# A nanobody against a Myroides DUF2262 protein

The target is a DUF2262 domain-containing protein from Myroides, and the sequence used here may represent just one domain of it. The site lies mostly on β-strands and neighboring loops, where acidic side chains are interspersed with aliphatic and aromatic ones.

Target sequence: MTITVKDFEVADYDQDVLQMDLAHGEEEITIAIHNMDDNLEGLLADVNTIVSDLQAFDQRGKRLIVDELYDAYCEDGSITDEAFMQGLNLISLYFTGDTAVEFMYEGGDLFGGHFLTIEMANGQFDDGVCIDG

Starting nanobody: QVQLQESGGGLVQAGGSLRLSCKASGIKISRSIMTWYRQAPGKERELVALISSRGYTNTVDSVKGRFTISRDNVQNTVYLEMNNLKPEDTAVYYCNARVPPERPEYWGQGTQVTVSS

Backbone model:
């Protein structure tokens, strides 16, 4: 199913942001687009590209987070990398144009309510995880 | 327009209980990290408890076992159940929301909790 502008509402906190809920597994995530430069058609194309294969992109994102953070947080082997990965939950995608997408995760107890953010451009994740809270 | 409205504060004797409420409008608490903070006179504001967008909760050690954060996504309201209150719990309690993906932060005006010995 193709996502169109009609699936979005204007965010109460920022009139330049459109957002919607999307089912992802047993949960929902927020899809948001930053509509500043009359690039809505391009933003919707970016959304549909990611959403059409979201489970795969999410698994790649989780793998990046594990690869960057697991050794630092689980050096003594107290949990497996699989258990660490299973504790990550995608909560939102933020589209800013030119194929740029921000994936935001929560890590439950492991990260005390901080957000974990990774950046994607042109279908490729950048190295590095931002811990933000 | 985003608003957080706390209620349920008041005067209570030590050992007593209160339930604070934070009713939100303009945001969905199910998409937010909701946090209770408190600030006693002459002290820095401190985190008390949070509930994440996925429903995970965390409470600070000083209130663990006595305070419980919860939410009702239908009523769009977050609660702080406070039991076995002590005079050192006397403070203004603030509701806070952080809203993905842009992470704007919102604060309520606060509600006074006073615990008499």
């Amino acid at each position: 199913m193709t996502i169109t502008v009609k699936d979005f509402e204007v965010a109460d906190y920022d009139q330049d942001v459109l957002q919607m809920d999307l089912a992802h597994g047993e949960e929902e995530i927020t899809i948001a687009i930053h509509n500043m430069d009359d690039n809505l058609e391009g933003l919707l194309a970016d959304v549909n590209t990611i959403v059409s294969d979201l489970q795969a992109f999410d698994q790649r994102g989780k793998r990046l987070i594990v690869d960057e953070l697991y050794d630092a947080y689980c050096e003594d082997g107290s949990i497996t990398d699989e258990a660490f990965m299973q504790g990550l939950n995608l909560i939102s995608l933020y589209f800013t144009g030119d194929t740029a997408v921000e994936f935001m995760y929560e890590g439950g107890d492991l990260f005390g309510g901080h957000f974990l953010t990774i950046e994607m451009a042109n279908g490729q994740f950048d190295d590095g995880v931002c811990i933000d809270g | 327009q985003v608003q957080l409205q706390e209620s349920g504060g008041g005067l209570v004797q030590a050992g007593g209980s209160l339930r604070l409420s934070c009713k939100a409008s303009g945001i969905k608490i199910s998409r937010s990290i909701m946090t209770w903070y408190r600030q006693a006179p002459g002290k820095e504001r401190e985190l008390v408890a949070l509930i994440s967008s996925r429903g995970y909760t965390n409470t600070v050690d000083s209130v663990k076992g006595r305070f419980t954060i919860s939410r009702d996504n239908v009523q769009n309201t977050v609660y702080l159940e406070m039991n076995n209150l002590k005079p050192e719990d006397t403070a203004v309690y603030y509701c806070n929301a952080r809203v993905p993906p842009e992470r704007p932060e919102y604060w309520g005006q606060g509600t006074q909790v006073t615990v008499s010995s």

Both chains are numbered sequentially, without an antibody numbering scheme. Every structure, and every gain, loss or lack of change described here, is a computational estimate rather than a measurement. Each candidate is built on the best design so far, called the template, and compared with it.

In the starting model, the nanobody's CDR2 gathers around target Glu106. CDR3 lies across target Tyr13, Tyr94, Met104 and Phe115, while Arg31 in CDR1 forms a salt bridge with target Asp21.

## CDR2 around target Gly108 and Glu106

The substitution p.Tyr56Glu ranks about the same as the starting design. The binder's tyrosine hydrogen-bonds to target Asn89 and rests against Gly108. Glutamate gives up both contacts and puts a negative charge near target Asp109. That looks unfavorable, so the lack of an effect suggests that little depends on this position. The template stays as it is.

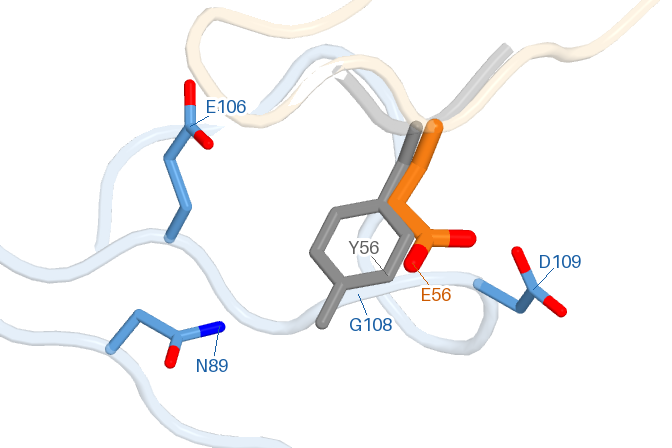
Close-up of p.Tyr56Glu, with the old side chain in gray, the new one in orange, and target Asn89, Glu106, Gly108 and Asp109 in blue. Throughout, dashed lines are the polar contacts of just the one model drawn; a bond that most other predictions lack is treated as absent in the text.

With p.Tyr56Thr, the modelled interaction is essentially unchanged. The short threonine makes no persistent contact with the target in place of those to Asn89 and Gly108, and binder Pro104 also loses touch with target Tyr13. The ring appears dispensable, but removing it gains nothing, and tyrosine stays.

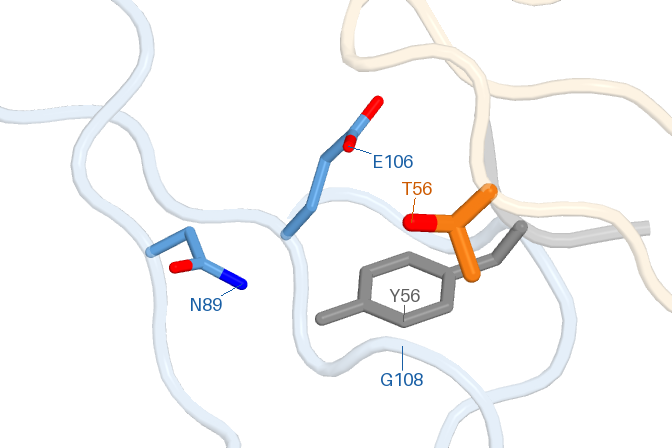
The p.Tyr56Thr substitution beside target Asn89, Glu106 and Gly108.

The calculation is indifferent to p.Tyr56Val. Valine keeps the contact with target Gly108 but has no polar group to offer Asn89, while binder Leu50 gains a contact with target Gly112. This candidate is not carried forward.

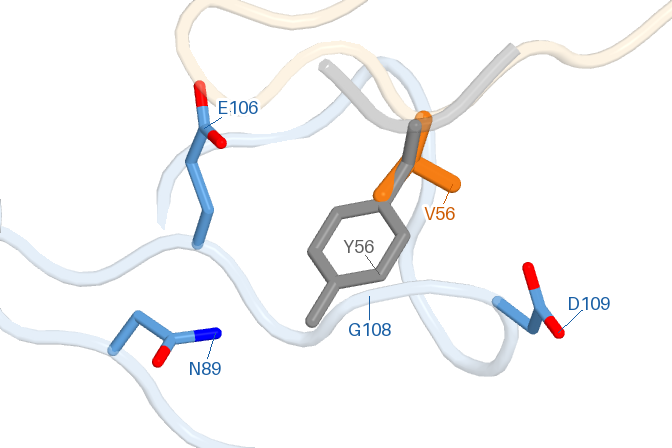
View of p.Tyr56Val with target Asn89, Glu106, Gly108 and Asp109.

The p.Ser53Val candidate ranks better and becomes the template. Serine hydrogen-bonds to target Glu106 through both its backbone and its hydroxyl. Valine retains the backbone bond and trades the other for contact with target Ile91, and binder Arg54 now leans against Glu106. A hydroxyl must give up water to bond across an interface, so covering a nonpolar side chain is plausibly worth more here.

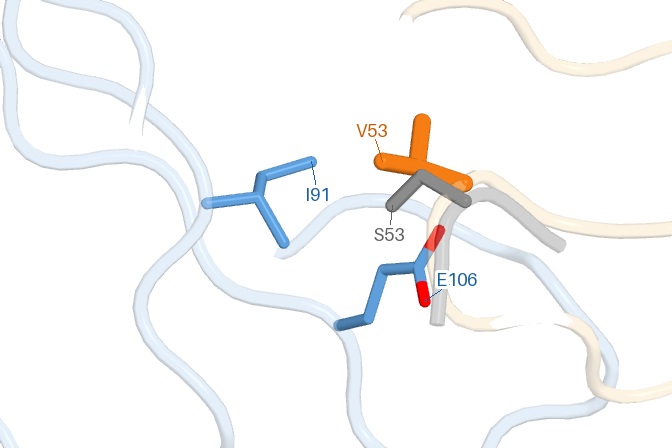
Target Ile91 and Glu106 around p.Ser53Val.

## CDR1 beside target Asp12

Introducing p.Gly26Ser makes no appreciable difference to the ranking. The binder's glycine only grazes target Asp12, and serine does the same, finding no partner on the target for its hydroxyl. Glycine is retained.

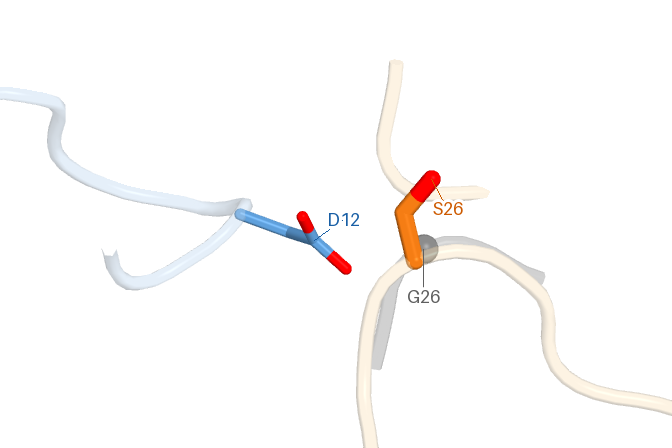
Close-up of p.Gly26Ser with target Asp12.

The p.Gly26Asn candidate ranks level with the template. Asparagine brushes target Tyr13 as well as Asp12, but engages neither firmly. The position seems too peripheral for a small polar side chain to matter, and the template is unchanged.

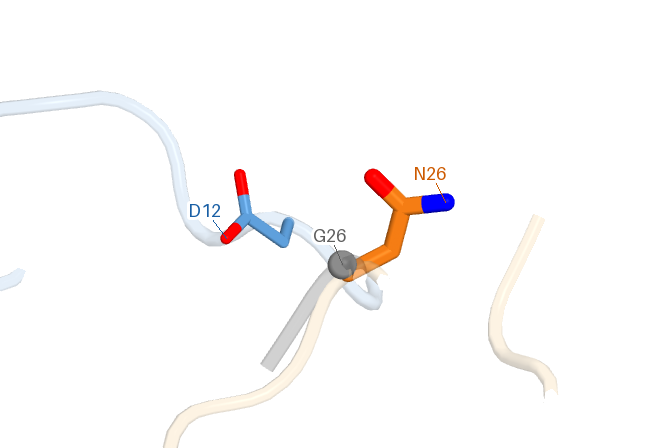
The p.Gly26Asn substitution next to target Asp12.

## CDR3 and CDR2 across the strands

With p.Glu102Val, the modelled interaction gets stronger, and the substitution is kept. The binder's glutamate lies against target Tyr13, Val17 and Tyr94 and hydrogen-bonds to Tyr94, but its charge sits close to target Asp14. Valine touches the same tyrosines and Val17, with neither the hydrogen bond nor the charge, and binder Pro101 gains contact with target Ser92. The likely benefit is that a largely nonpolar patch gets a nonpolar partner while a repulsion disappears.

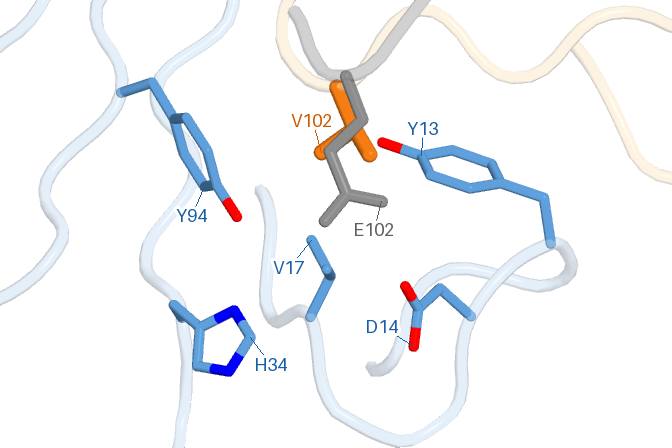
View of p.Glu102Val among target Tyr13, Asp14, Val17, His34 and Tyr94.

The calculation favors p.Pro100Leu, which joins the template. Proline contacts target Ile91, Met104 and Phe115, whereas leucine keeps only Met104 and Phe115. Elsewhere, binder Arg31 gains a salt bridge to target Glu9, binder Lys28 loses one to target Asp21, and binder Arg103 comes away from Met104. These contacts do not readily explain the gain. Leucine may fit the hydrophobic surface better, or the loop may benefit from losing proline's backbone constraint.

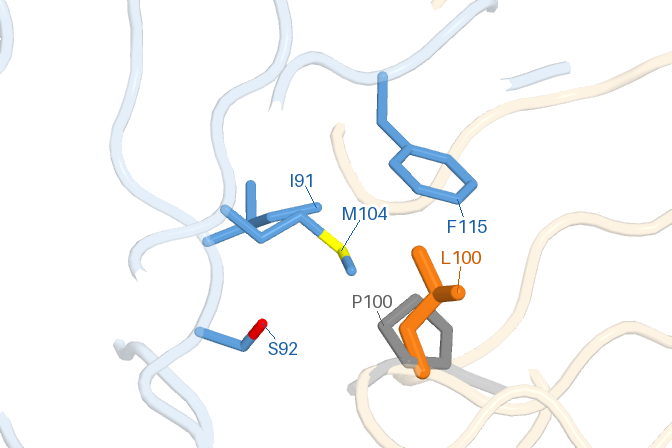
Target Ile91, Ser92, Met104 and Phe115 around p.Pro100Leu.

The p.Val53Asp candidate ranks far worse, so valine stays. Aspartate loses both the contact with target Ile91 and the backbone hydrogen bond to Glu106, and brings its carboxylate close to that of Glu106. Next door, binder Arg54 loses its own backbone bond to Glu106 and its contact with target Glu27. Farther off, binder Arg31 parts from target Glu9, and binder Arg103 regains target Met104. Charge repulsion probably unsettles this stretch of CDR2.

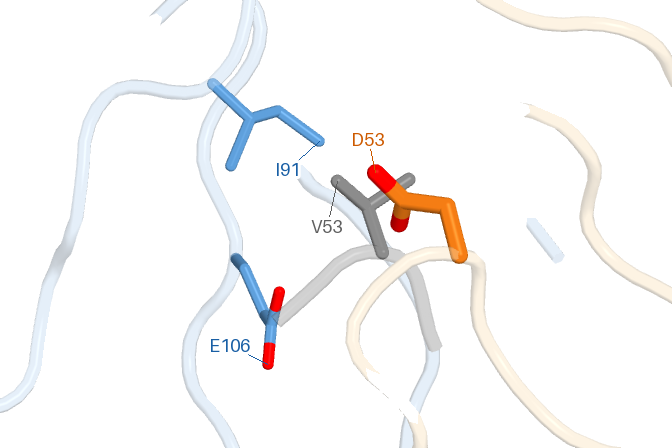
Close-up of p.Val53Asp with target Ile91 and Glu106.

After p.Tyr56Ile, the ranking holds steady. In this template the binder's tyrosine touches only target Gly108, while isoleucine also reaches Asp109 and Gly113. The wider contact brings no computed advantage, and the substitution is not adopted.

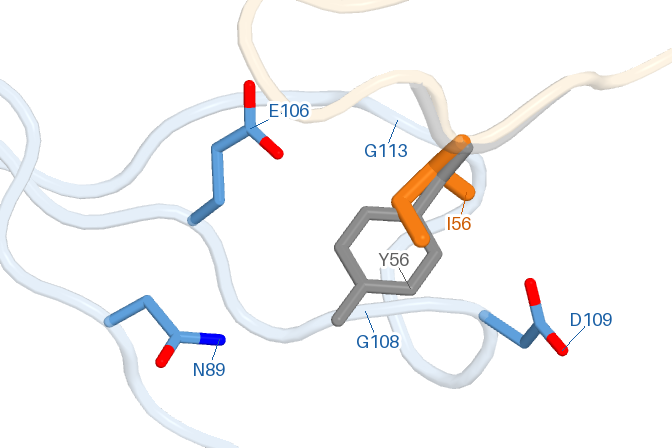
The p.Tyr56Ile substitution with target Asn89, Glu106, Gly108, Asp109 and Gly113.

The substitution p.Arg103His is strongly disfavored by the calculation. The binder's arginine forms salt bridges with target Glu102 and Asp132 and lies against Phe115. Histidine keeps Phe115 and adds target Met104, but makes neither salt bridge. Being shorter and mostly uncharged at neutral pH, it presumably cannot serve these acids as arginine does. The template keeps Arg103.

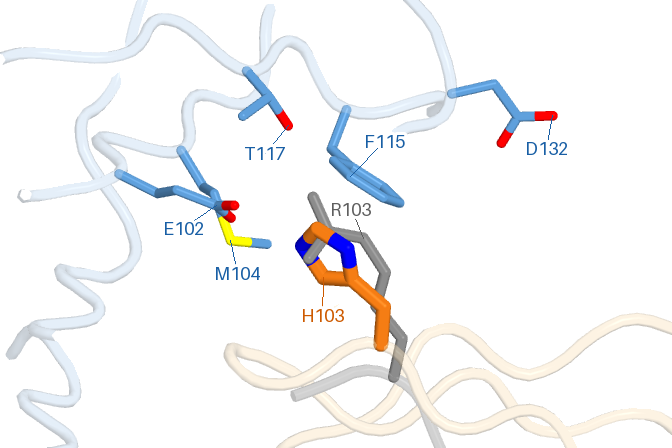
View of p.Arg103His with target Glu102, Met104, Phe115, Thr117 and Asp132.

With p.Val53Phe, the modelled interaction gets much weaker, and the candidate is dropped. Like valine, phenylalanine touches target Ile91 and holds the backbone bond to Glu106, so the local contacts do not account for the result. The differences are remote: binder Val2 leaves target Tyr13, binder Leu100 leaves target Phe115, and binder Arg103 picks up target Met104. One possibility is that accommodating a rigid ring shifts how the whole nanobody sits.

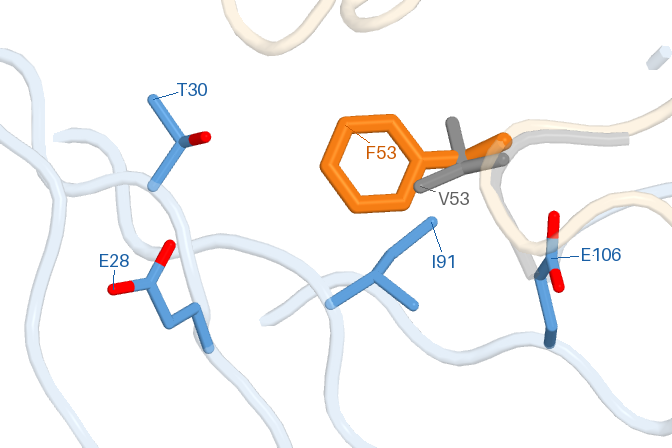
Target Glu28, Thr30, Ile91 and Glu106 around p.Val53Phe.

## CDR1 beside target Tyr13

The p.Ile27Val candidate ranks about even with the template and is not kept. Either side chain makes only glancing contact with target Tyr13. Binder Lys28 regains its salt bridge with target Asp21, while binder Arg103 loses the one with target Asp132. These changes may offset each other, or neither may count for much.

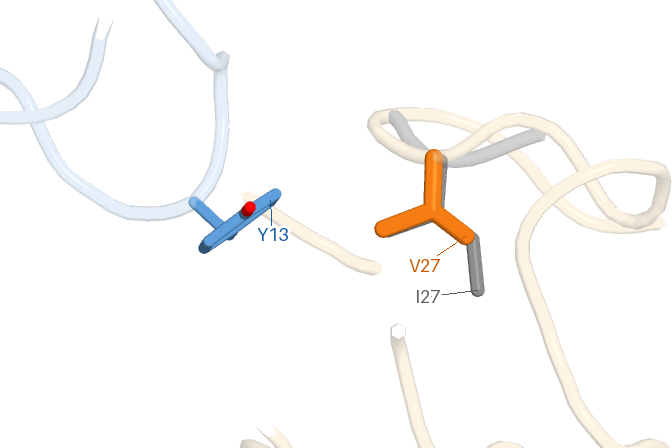
Close-up of p.Ile27Val with target Tyr13.

## The surface around target Ile91, Met104 and Glu106

Made together, p.Val53Lys and p.Arg98Leu rank better, and both enter the template. Lysine preserves the contact with target Ile91 and the backbone bond to Glu106, and adds hydrogen bonds to target Thr30 and the backbones of Glu28 and Ile91. Its flexible hydrocarbon stem can plausibly do valine's job while its amino group reaches polar partners. At binder position 98, arginine's salt bridge with target Asp132 is lost, and leucine only skims Phe115.

The neighbors adjust too. Binder Arg54 exchanges its hydrogen bonds to the backbones of target Glu28 and Leu90 for a hydrogen bond and close contact with Asn89. Binder Arg31 meets target Thr30, and binder Val2 leaves target Tyr13. The lysine's new bonds are an attractive explanation, but neither substitution is tested alone, so the gain belongs to the pair.

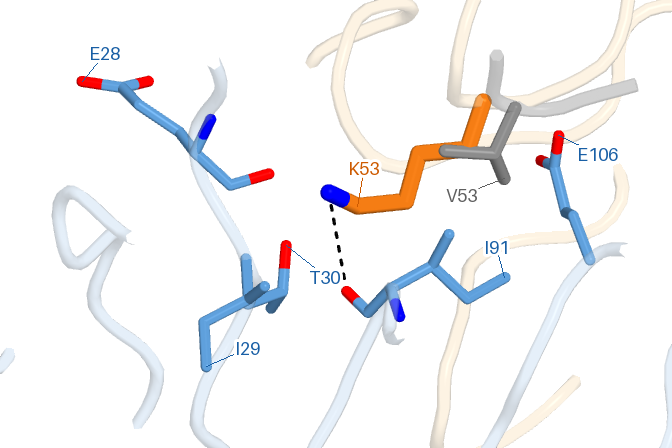
The p.Val53Lys substitution with target Glu28, Ile29, Thr30, Ile91 and Glu106.

The calculation heavily disfavors p.Ser52His, and serine remains. Both residues hydrogen-bond to target Glu106, and histidine also presses against Glu106 and Gly113 and bonds to the Gly113 backbone. However, binder Arg54 loses its backbone bond to Glu106, even as it gains a salt bridge with target Glu27, and binder Tyr56 loses contact with Gly113. The larger ring may make its own contacts at the cost of displacing the loop around it.

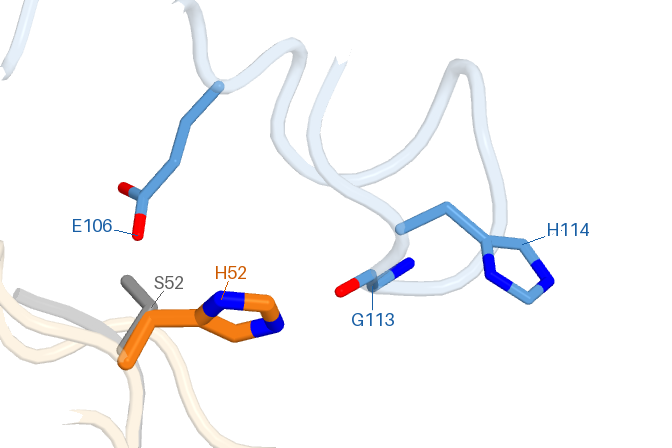
View of p.Ser52His with target Glu106, Gly113 and His114.

The reversion p.Leu100Pro ranks far worse, so leucine is retained. In this background, either residue contacts target Met104. With proline, binder Leu98 settles against target Phe115 and binder Arg103 against Met104, while binder Arg31 loses target Thr30 and binder Lys53 loses its bond to the target's Glu28 backbone. The local contacts again say little about the cause, but the computed preference for leucine now holds in both directions and on different templates.

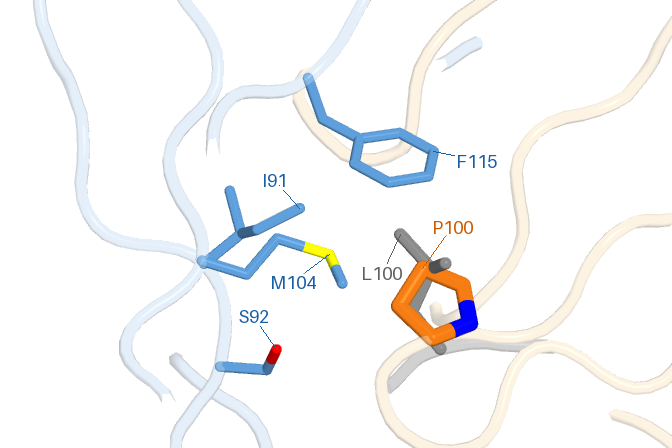
Target Ile91, Ser92, Met104 and Phe115 around p.Leu100Pro.

For p.Pro101Asn, the ranking falls sharply, and the template keeps proline. That residue nestles against target Ala32, Ser92 and Tyr94. The asparagine candidate cannot be placed reliably on the target, so there are no new contacts to interpret. Proline may supply both a compact nonpolar surface and a loop shape that a more flexible, polar residue cannot maintain.

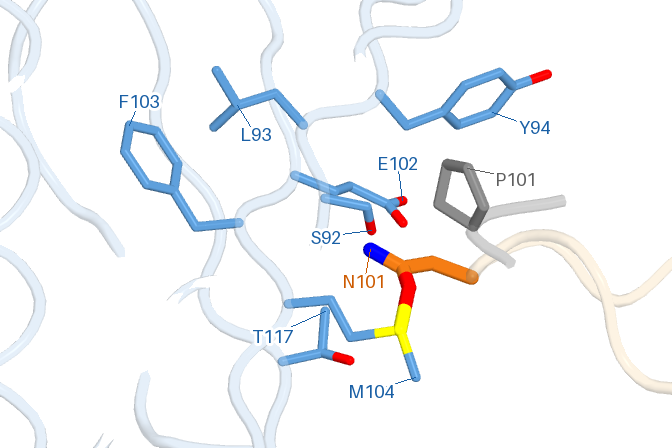
Close-up of p.Pro101Asn with target residues including Ser92, Tyr94, Glu102 and Met104.

The substitution p.Tyr56Phe leaves the modelled interaction much as it is. The binder's tyrosine now lies against target Gly108, Asp109 and Gly113 and hydrogen-bonds to Asp109. Phenylalanine keeps those neighbors and loses only the hydrogen bond, which therefore seems to contribute little. Tyrosine stays.

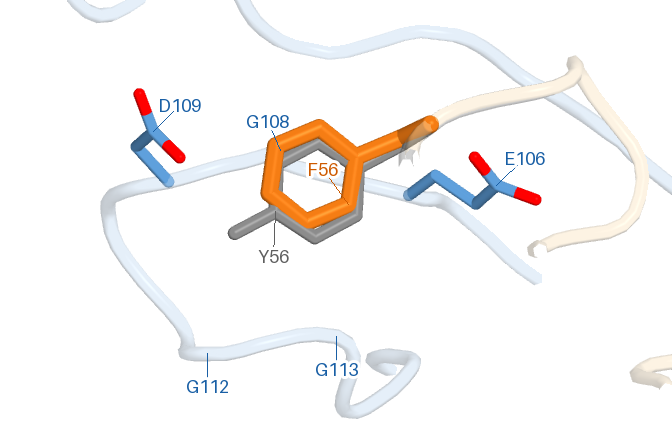
The p.Tyr56Phe substitution with target Glu106, Gly108, Asp109, Gly112 and Gly113.

## The interface as a whole

The best design overall carries p.Ser53Lys, p.Arg98Leu, p.Pro100Leu and p.Glu102Val relative to the start. It ranks far better than the starting nanobody, and its interface is predicted with confidence.

Final nanobody: QVQLQESGGGLVQAGGSLRLSCKASGIKISRSIMTWYRQAPGKERELVALISKRGYTNTVDSVKGRFTISRDNVQNTVYLEMNNLKPEDTAVYYCNALVLPVRPEYWGQGTQVTVSS

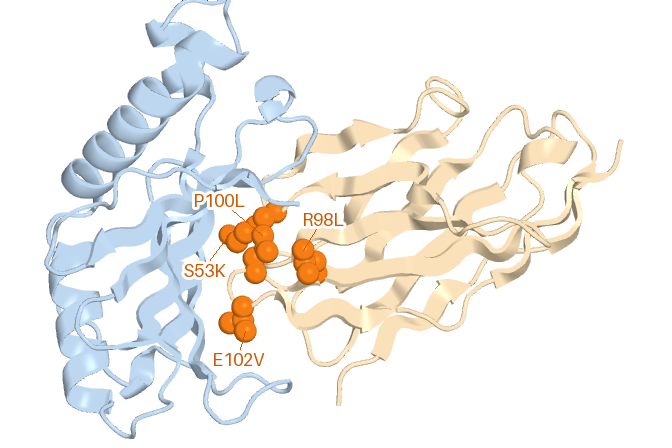
The whole final complex, with the target in pale blue, the binder in pale orange and the side chains that differ from the start as orange spheres.

In CDR3, the predictions favor a nonpolar stretch followed by a positive charge. Binder Leu100 covers target Met104, Pro101 sits against target Ala32, Ser92 and Tyr94, and Val102 meets target Tyr13, Val17 and Tyr94. Binder Arg103 then lies along target Phe115 and pairs with target Glu102, while its bridge to Asp132 appears optional. In this loop the calculation argues against proline at 100, asparagine at 101, glutamate at 102 and histidine at 103.

In CDR2, the predictions favor keeping the backbone of binder positions 53 and 54 bonded to target Glu106, with a small serine rather than histidine at 52. Position 53 does best with an aliphatic surface against target Ile91, supplied by valine or, in combination with Leu98, by lysine. Aspartate and the bulky phenylalanine are both residues to avoid there.

Binder positions 26, 27 and 56 tolerate every substitution tried without a computed gain. What the predictions chiefly favor for this target is well-fitted nonpolar contact across its strands, with hydrogen-bond donors and positive charge facing the acids among them.